# Reading an antibody interface with a Campylobacter DUF302 protein

The target, a DUF302 domain-containing protein from Campylobacter: MFEHSKLAKEVNLEMRDTVVVAFGAPKAGTPLMQCEPSIALELPLKMVIYKDNDSKTVVAYRDIKDIAKSYGANCDEVVNKLSAAQSNFFKAITK

The starting antibody Fv: VH: QVQLVQSGAEVKKPGASVKLSCKASGFTFTNYSISWVRQAPGQGLEWMGEINVKSGTTNYAQKFQGRVTITADTSTSTAYMELSSLRSEDTAVYYCARTHPTYPGIRYLASDGGGDSWGQGTLVTVSS VL: DIQMTQSPSSLSASVGDKVTITCHASQGINFFLAWYQQKPGKAPKPLIYAADNLHSGVPSRFSGGGSGADYTLTISSLQPEDFATYYCQQYYTLPWTFGQGTKVEIK

Computed backbone of the complex, before any changes:
Amino acid sequence: MFEHSKLAKEVNLEMRDTVVVAFGAPKAGTPLMQCEPSIALELPLKMVIYKDNDSKTVVAYRDIKDIAKSYGANCDEVVNKLSAAQSNFFKAITK
Amino acid sequence: QVQLVQSGAEVKKPGASVKLSCKASGFTFTNYSISWVRQAPGQGLEWMGEINVKSGTTNYAQKFQGRVTITADTSTSTAYMELSSLRSEDTAVYYCARTHPTYPGIRYLASDGGGDSWGQGTLVTVSS
Amino acid sequence: DIQMTQSPSSLSASVGDKVTITCHASQGINFFLAWYQQKPGKAPKPLIYAADNLHSGVPSRFSGGGSGADYTLTISSLQPEDFATYYCQQYYTLPWTFGQGTKVEIK
Repeated sequence: MFEHSKLAKEVNLEMRDTVVVAFGAPKAGTPLMQCEPSIALELPLKMVIYKDNDSKTVVAYRDIKDIAKSYGANCDEVVNKLSAAQSNFFKAITK
Repeated sequence: QVQLVQSGAEVKKPGASVKLSCKASGFTFTNYSISWVRQAPGQGLEWMGEINVKSGTTNYAQKFQGRVTITADTSTSTAYMELSSLRSEDTAVYYCARTHPTYPGIRYLASDGGGDSWGQGTLVTVSS
Repeated sequence: DIQMTQSPSSLSASVGDKVTITCHASQGINFFLAWYQQKPGKAPKPLIYAADNLHSGVPSRFSGGGSGADYTLTISSLQPEDFATYYCQQYYTLPWTFGQGTKVEIK
């Protein structure tokens, strides 16, 4: 977990509260990296949580389907499972 | 209070163009996208396109590509939709709605997506 | 494009009835689904986002559910003010698309 506003204060900068949560499991990530090794640059998968200027909670992430497409990775079964896991984690955070 | 106020009803002849406005208040305009959705009499909702207010990037439904232009003016917090080459089947109520922005080359999925605030609608009638 | 198909297209029910409307997407949309209520002459009113989260001010008799490609809107005890047309909308992949609508009439 990375709390960017607290880190910013350590260098005398102010920013909105922004938290990055890493999401990863070796059982899911290993088959993906076996399929396309360079995709390890994108792991662990992450989500950002912040409040917008209207005090609404925003959760954002990049879908692994889109990441894998940008790498040309042909491992649809693993990618689809990870995408479903991302959406389940997203649901848990937004509740 | 989040508000989207649209321009008044229009009556047009076939072949003309119409430009509708959607004035935003009560939120940071540049943090959102503005979508345009129409509804023909007795019909369902049809998404036409959107603009990311900050970047100016537009996305259009293929059906309207080449006829629709969506713009935003950040100085007045107003979005516009222009539809050209009007036909009788373009008779509809046109809505603007606030949506979470989209970003080119990257998909961002946010918890408050979809249309969370809508304008009152603008009737456009196209008749000969 | 992701096609959204609602069932039923219309229904009649009595005050107090439980009503369930389904929405089928032509591919999985990972909970990125919204529900709207629309009354004649009015803009659509947002009810539910992210498949099952109620918008502020929406009565608790409304609930959403489902996953993958199949989602539901449930009204646990229909009230006179609930007769309207209901739409689902996916916001997973552009272009955004709506279901055709479900008209709920009170008998």

The site combines a target strand, Lys56 to Arg62, with a helical face bearing Ser87, Phe90, Lys91 and Thr94. Acidic residues flank the strand: Asp52 and Asp54 at one end, Asp63 and Asp66 at the other. The antibody's CDR-H3 reaches both strand and helix, while CDR-L1 and CDR-L2 mainly meet the helix.

Antibody residues are marked VH or VL, and unmarked residues belong to the target. Numbering is sequential along each chain. Every round mutates the template, the best design so far. All structures and binding outcomes here are computed, not measured.

## Round 1: VH D112W and VL F31D

VH Asp112 in CDR-H3 sits near the like-charged Asp52, and VL Phe31 in CDR-L1 rests against Ser87 and Lys91. Would tryptophan and aspartate, respectively, make a stronger or a weaker candidate?

Prediction: Weaker, it seems, so the template stays. VH Trp112 lies against Lys56 and Val58, and VL Asp31 forms a salt bridge with Lys91. These plausible contacts do not explain the decline.

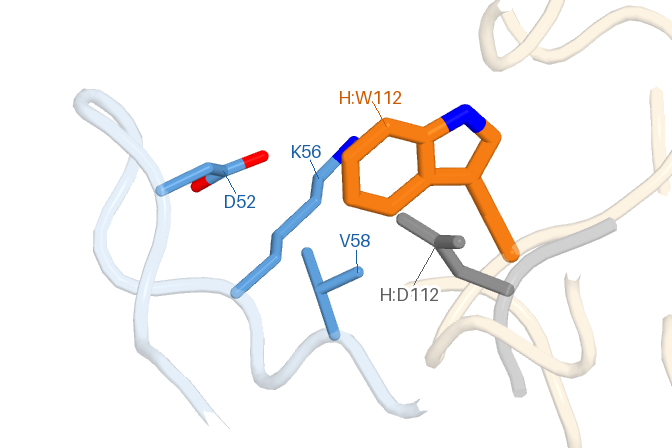
VH D112W beside Asp52, Lys56 and Val58, with the old side chain gray, the new one orange and target residues blue. Each close-up shows one of several predicted models, with close polar atoms joined by dashes; the discussion ignores those that don't recur across predictions.

## Round 2: VH R107K and VH S111K

In CDR-H3, VH Arg107 makes a salt bridge with Asp66, and VH Ser111 touches Phe90. With lysine at both positions, does the antibody bind more or less avidly?

Prediction: Apparently neither, and the template is kept. VH Lys107 contacts Tyr61 and Asp63, pairing its backbone with that of Tyr61, while VH Lys111 pairs likewise with Thr57. The Asp66 bridge goes, but keeping a positive charge near the acidic patch may suffice.

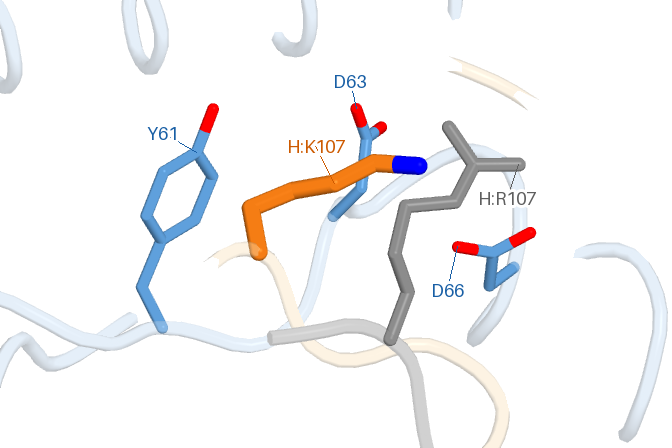
VH R107K with Tyr61, Asp63 and Asp66, the old binder overlaid on the new pose.

## Round 3: VH Y108K and VL N30R

VH Tyr108 in CDR-H3 leans on Ala60. VL Asn30 in CDR-L1 hydrogen-bonds to Ser83 and touches Ser87. How should a variant with two added positive charges rank?

Prediction: Below the template. VH Lys108 contacts Val58 and Ala60. VL Arg30 keeps the Ser83 bond and extends along the helix, but approaches Lys65. Repulsion there, or a charge beside the nonpolar strand residues, may be the cost.

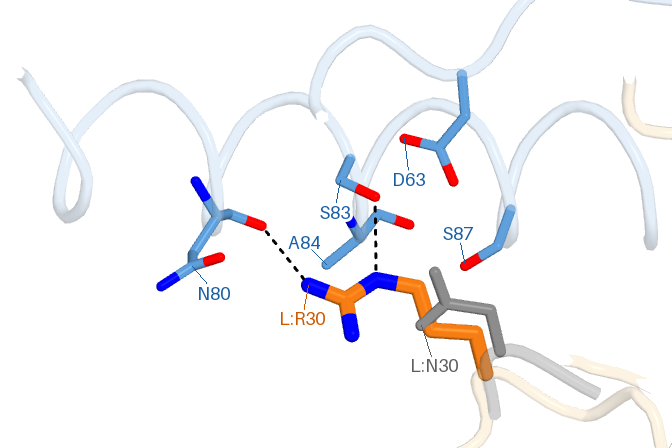
VL N30R among Asp63, Asn80, Ser83, Ala84 and Ser87.

## Round 4: VH L109D and VH S111Y

Within CDR-H3, VH Leu109 rests on Tyr61 and VH Ser111 on Phe90. Would aspartate and tyrosine strengthen or weaken the candidate?

Prediction: Neither; it seems equivalent and is set aside. VH Asp109 makes a backbone hydrogen bond with Val59 and meets Phe90 and Thr94, while VH Tyr111 lies on Val58. The new contacts may simply offset the old.

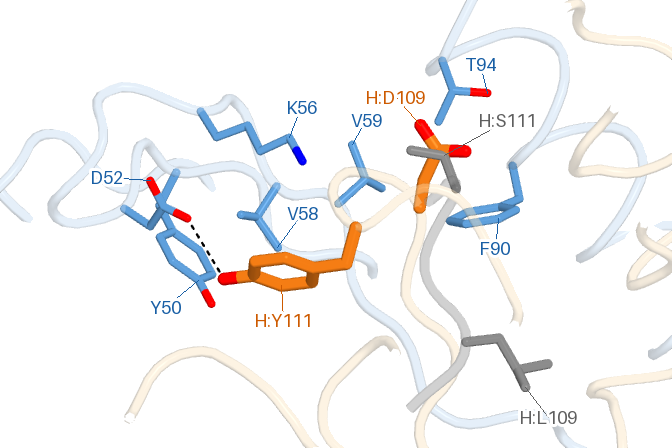
VH L109D and S111Y with Lys56, Val58, Val59, Phe90 and Thr94, the old binder overlaid on the new pose.

## Round 5: VL F31N and VL N53T

VL Phe31 covers Ser87 and Lys91, while VL Asn53 in CDR-L2 only grazes Lys91 and Thr94. Do these mutations make binding more or less avid?

Prediction: Binding looks unchanged, and the template stands. VL Asn31 still contacts Lys91, and VL Thr53 just reaches Lys95. The aromatic ring at VL 31 appears dispensable.

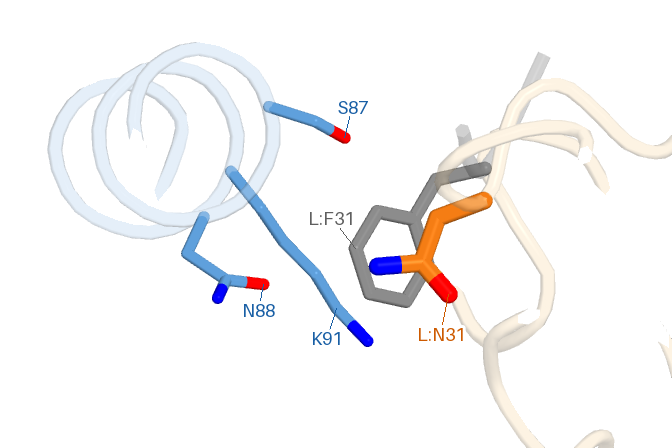
VL F31N beside Ser87, Asn88 and Lys91.

## Round 6: VL F31G and VL L94F

Glycine removes the VL Phe31 side chain that meets Ser87 and Lys91. VL Leu94 in CDR-L3 has no consistent target contact. Where should this variant rank?

Prediction: Level with the template, which is retained. VL Gly31 scarcely meets Ser87, and VL Phe94 finds no lasting partner. This suggests that side-chain packing at VL 31 contributes little.

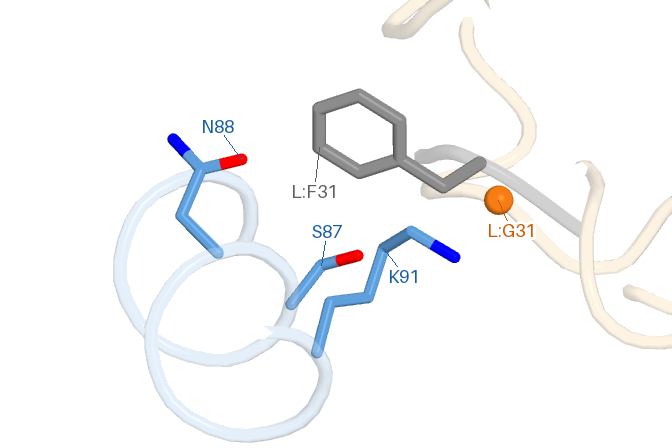
VL F31G beside Ser87, Asn88 and Lys91.

## Round 7: VH R107P and VH A110L

VH Arg107 bridges to Asp66, while VH Ala110, in the same loop, brushes Val58, Val59 and Phe90. Would proline and leucine give a stronger or a weaker candidate?

Prediction: Far weaker, it seems, and the pair is dropped. No reliable bound arrangement emerges, so new contacts cannot be read. Proline removes a positive charge and a backbone hydrogen-bond donor and constrains the loop, any of which could matter.

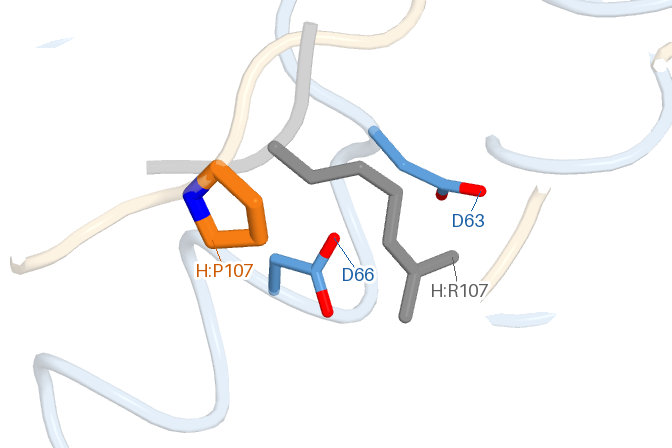
VH R107P with Asp63 and Asp66.

## Round 8: VH N31R and VL Y92N

VH Asn31 in CDR-H1 lightly touches Asn53, and VL Tyr92 in CDR-L3 hydrogen-bonds to Asp63. After both mutations, does the antibody bind more or less avidly?

Prediction: Less avidly, it seems, so neither is kept. VH Arg31 bonds to Asn53 but comes near the positive Arg16. VL Asn92 makes no stable contact, and the bridge from VH Arg107 to Asp66 disappears. Repulsion and lost polar contacts could both contribute.

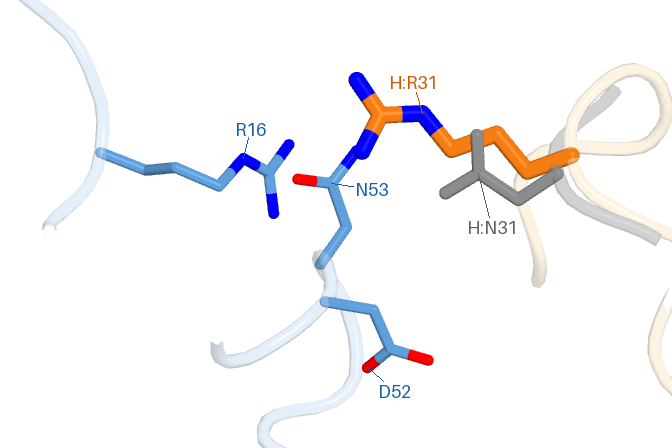
VH N31R near Arg16, Asp52 and Asn53.

## Round 9: VH L109S and VH A110L

VH Leu109 lies against Tyr61, and VH Ala110 skims Val58, Val59 and Phe90. How should a serine followed by a leucine rank?

Prediction: Above the template, which it replaces. VH Ser109 pairs its backbone with Val59 and touches Phe90, while VH Leu110 makes only glancing contacts. Nearby, VH Ser111 gains a backbone bond with Thr57, and VH Tyr108 bonds to Tyr50.

The loop may now align better along the strand, although the Val59 bond alone cannot be the reason, since lower-ranked variants also make it. The presence of VH A110L here points toward proline as the trouble in round 7.

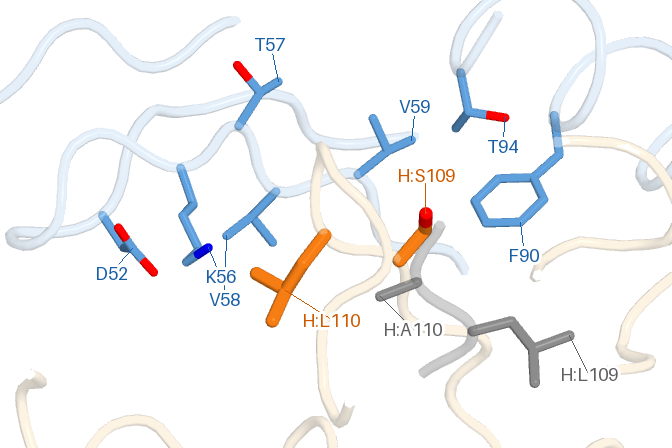
VH L109S and A110L with Lys56 to Val59, Phe90 and Thr94, the old binder overlaid on the new pose.

## Round 10: VH F27W and VH R107D

VH Phe27 in CDR-H1 hardly reaches Asp54. VH Arg107 now pairs its backbone with Tyr61 and bridges to both Asp63 and Asp66. Would tryptophan and aspartate make the candidate stronger or weaker?

Prediction: Much weaker, it seems, leaving the template in place. The variant has no dependable modelled pose. An acid facing two acids is a likely cause, though the tryptophan's effect cannot be separated.

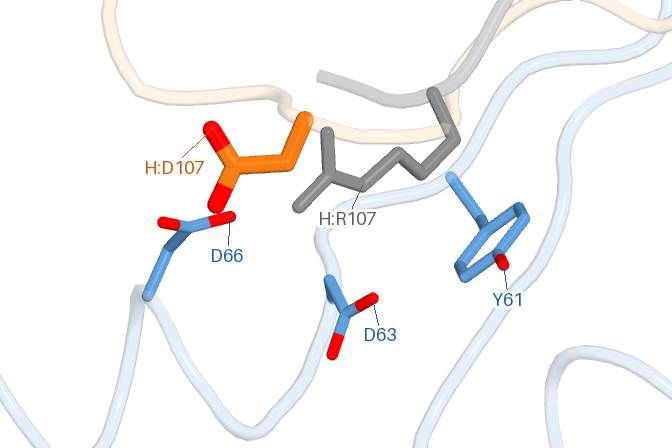
VH R107D with Tyr61, Asp63 and Asp66, the variant overlaid on the earlier design's pose.

## Round 11: VH Y108I and VL N53Y

VH Tyr108 bonds to Tyr50 and covers Val58 and Ala60, while VL Asn53 grazes Lys91. With isoleucine and tyrosine there, is binding more or less avid?

Prediction: More avid, it seems, and both mutations join the template. VH Ile108 gives up the Tyr50 bond but keeps the nonpolar packing. VL Tyr53 bonds to the Lys91 backbone and lies against Lys91 and Lys95. An aromatic ring suits lysine's long hydrocarbon stem, which may help, but neither mutation is tested alone.

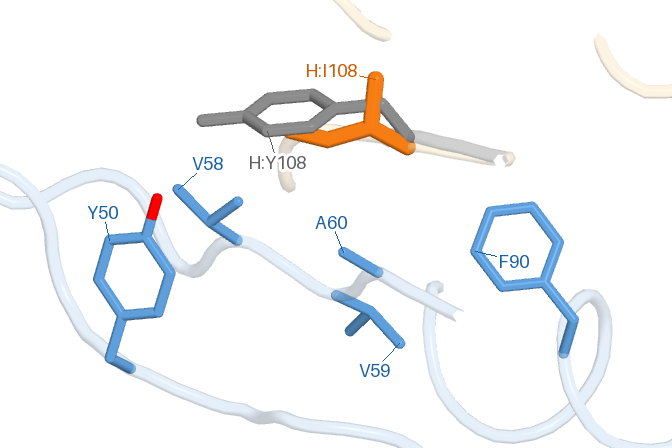
VH Y108I among Tyr50, Val58, Val59, Ala60 and Phe90.

## Round 12: VH S111V and VH G113D

VH Ser111 sits against Thr57 and hydrogen-bonds to its backbone. VH Gly113, further along CDR-H3, has no regular partner. How should valine and aspartate rank?

Prediction: Above the template, so both carry forward. VH Val111 keeps the backbone pairing with Thr57 and also reaches Thr94. VH Asp113 takes over a Lys56 salt bridge from VH Asp112, which gains a backbone bond with Thr94. Together the changes may tie the loop to both strand and helix.

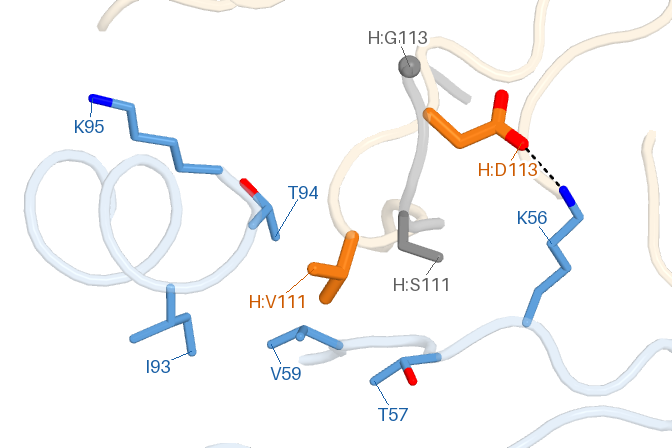
VH S111V and G113D with Lys56, Thr57, Val59 and Ile93 to Lys95.

## Round 13: VH R107L and VH I108L

VH Arg107 pairs with Tyr61 and bridges to Asp63, and VH Ile108 covers Val58 and Ala60. Would two leucines make a stronger or a weaker candidate?

Prediction: Far weaker, it seems, and the template holds. The leucines preserve the packing and the Tyr61 backbone bond, but the Asp63 bridge goes, as does the bond from VH Asp112 to Thr94. The missing charge is the likeliest explanation.

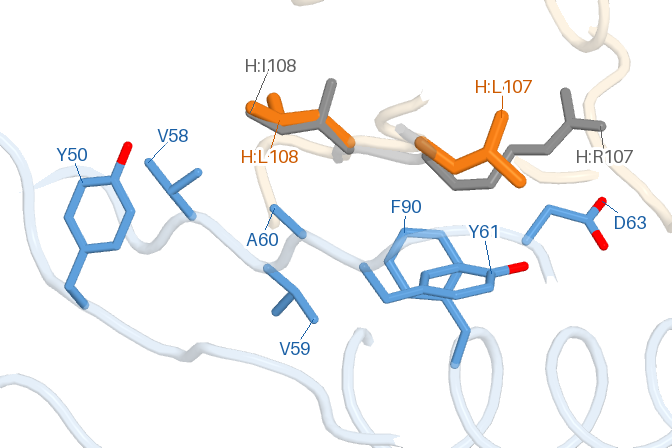
VH R107L and I108L with Tyr50, Val58 to Tyr61, Asp63 and Phe90.

## Round 14: VH I108V and VL Y92N

VH Ile108 rests on Val58 and Ala60, while VL Tyr92 now only brushes Asp63, Lys65 and Ser83. With smaller side chains, does the antibody bind more or less avidly?

Prediction: Apparently neither, so the template is unchanged. VH Val108 touches the strand lightly, and VL Asn92 has no persistent contact. Both positions seem to tolerate trimming in this setting.

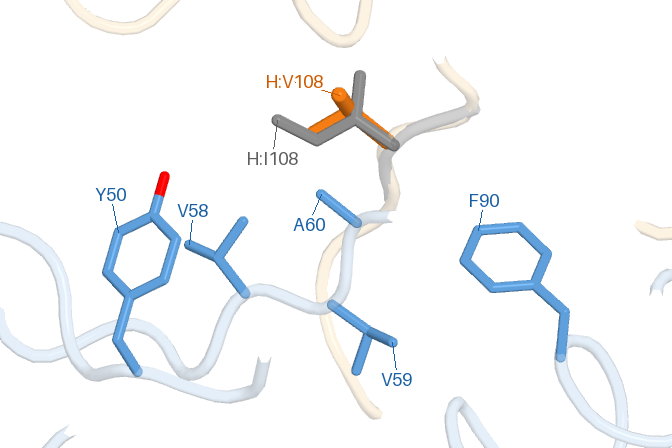
VH I108V among Tyr50, Val58, Val59, Ala60 and Phe90.

## Round 15: VH R107F and VH S109Y

VH Arg107 engages Tyr61 and Asp63, while VH Ser109 pairs with Val59 and meets Phe90. Where should two aromatic replacements rank?

Prediction: Far below the template, so neither is adopted. Both keep their backbone bonds and packing, but VH Phe107 lies against Asp63 without balancing its charge. This again suggests that VH 107 needs a cation, although the bulk of VH Tyr109 may also cost something.

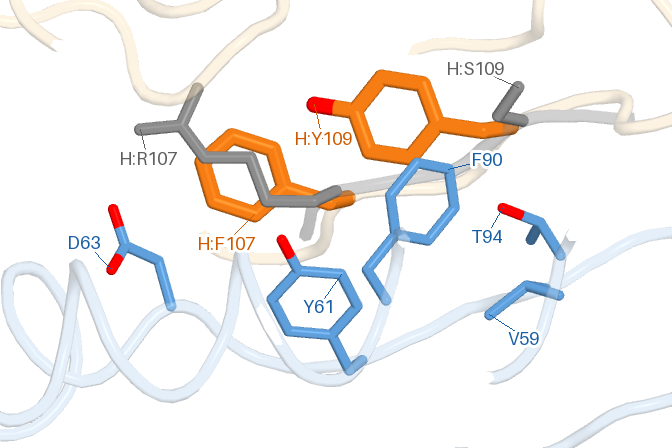
VH R107F and S109Y with Val59, Tyr61, Asp63, Phe90 and Thr94.

## Round 16: VH V111T and VH D113T

VH Val111 contacts Thr57 and Thr94, and VH Asp113 bridges to Lys56. Would two threonines strengthen or weaken the candidate?

Prediction: Weaken it, apparently, and the template remains. VH Thr111 reproduces valine's contacts, but VH Thr113 scarcely reaches Lys56, and VH Asp112 loses its Thr94 backbone bond. Losing that bond and the salt bridge plausibly explains the drop.

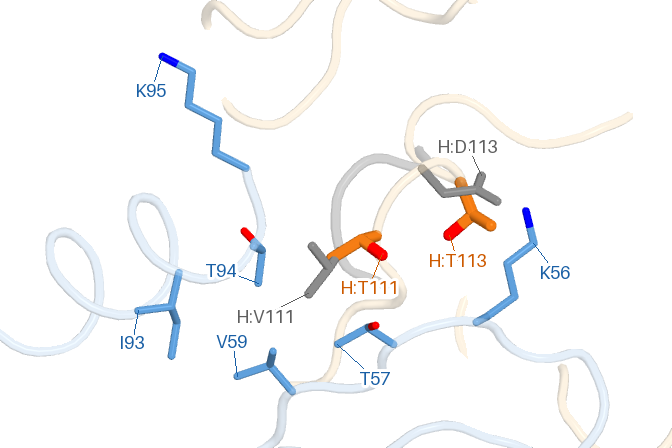
VH V111T and D113T with Lys56, Thr57, Val59 and Ile93 to Lys95.

## The resulting design

The best design comes from round 12 and carries VH Y108I, L109S, A110L, S111V and G113D, plus VL N53Y. It is predicted to bind far better than the start, with a confidently modelled interface.

Its sequence: VH: QVQLVQSGAEVKKPGASVKLSCKASGFTFTNYSISWVRQAPGQGLEWMGEINVKSGTTNYAQKFQGRVTITADTSTSTAYMELSSLRSEDTAVYYCARTHPTYPGIRISLVDDGGDSWGQGTLVTVSS VL: DIQMTQSPSSLSASVGDKVTITCHASQGINFFLAWYQQKPGKAPKPLIYAADYLHSGVPSRFSGGGSGADYTLTISSLQPEDFATYYCQQYYTLPWTFGQGTKVEIK

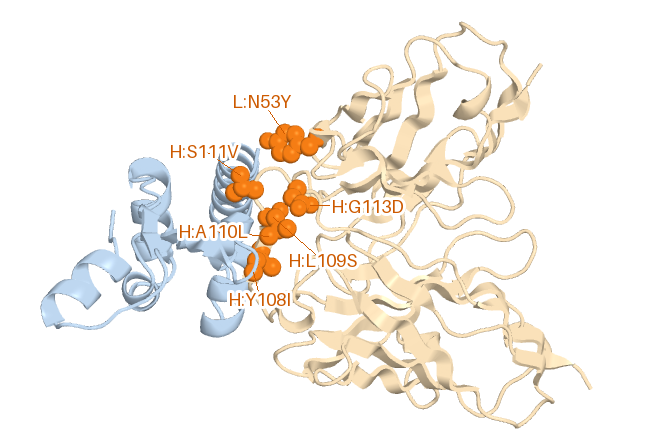
The whole final complex, with the target pale blue, the antibody pale orange and side chains that differ from the start as orange spheres.

## What this target wants

The predictions favor a CDR-H3 that runs along the target strand, pairing the backbones of VH 107, 109 and 111 with Tyr61, Val59 and Thr57. The best design adds modest side chains for packing: VH Ile108 on Val58 and Ala60, VH Ser109 on Phe90, and VH Val111 on Thr57 and Thr94.

They also favor complementary charges at both ends: arginine, or possibly lysine, at VH 107 near Asp63, and aspartate at VH 113 facing Lys56. On the helix, the preferred design surrounds Lys91 with acidic VL Asp52 and aromatic VL Tyr53, whereas VL 31 can do without its ring.

Above all, the predictions argue against losing the positive charge at VH 107, since every variant that does so ranks far lower. They also disfavor added cations near Arg16 or Lys65. Because the mutations come in pairs, each single-position preference remains an inference.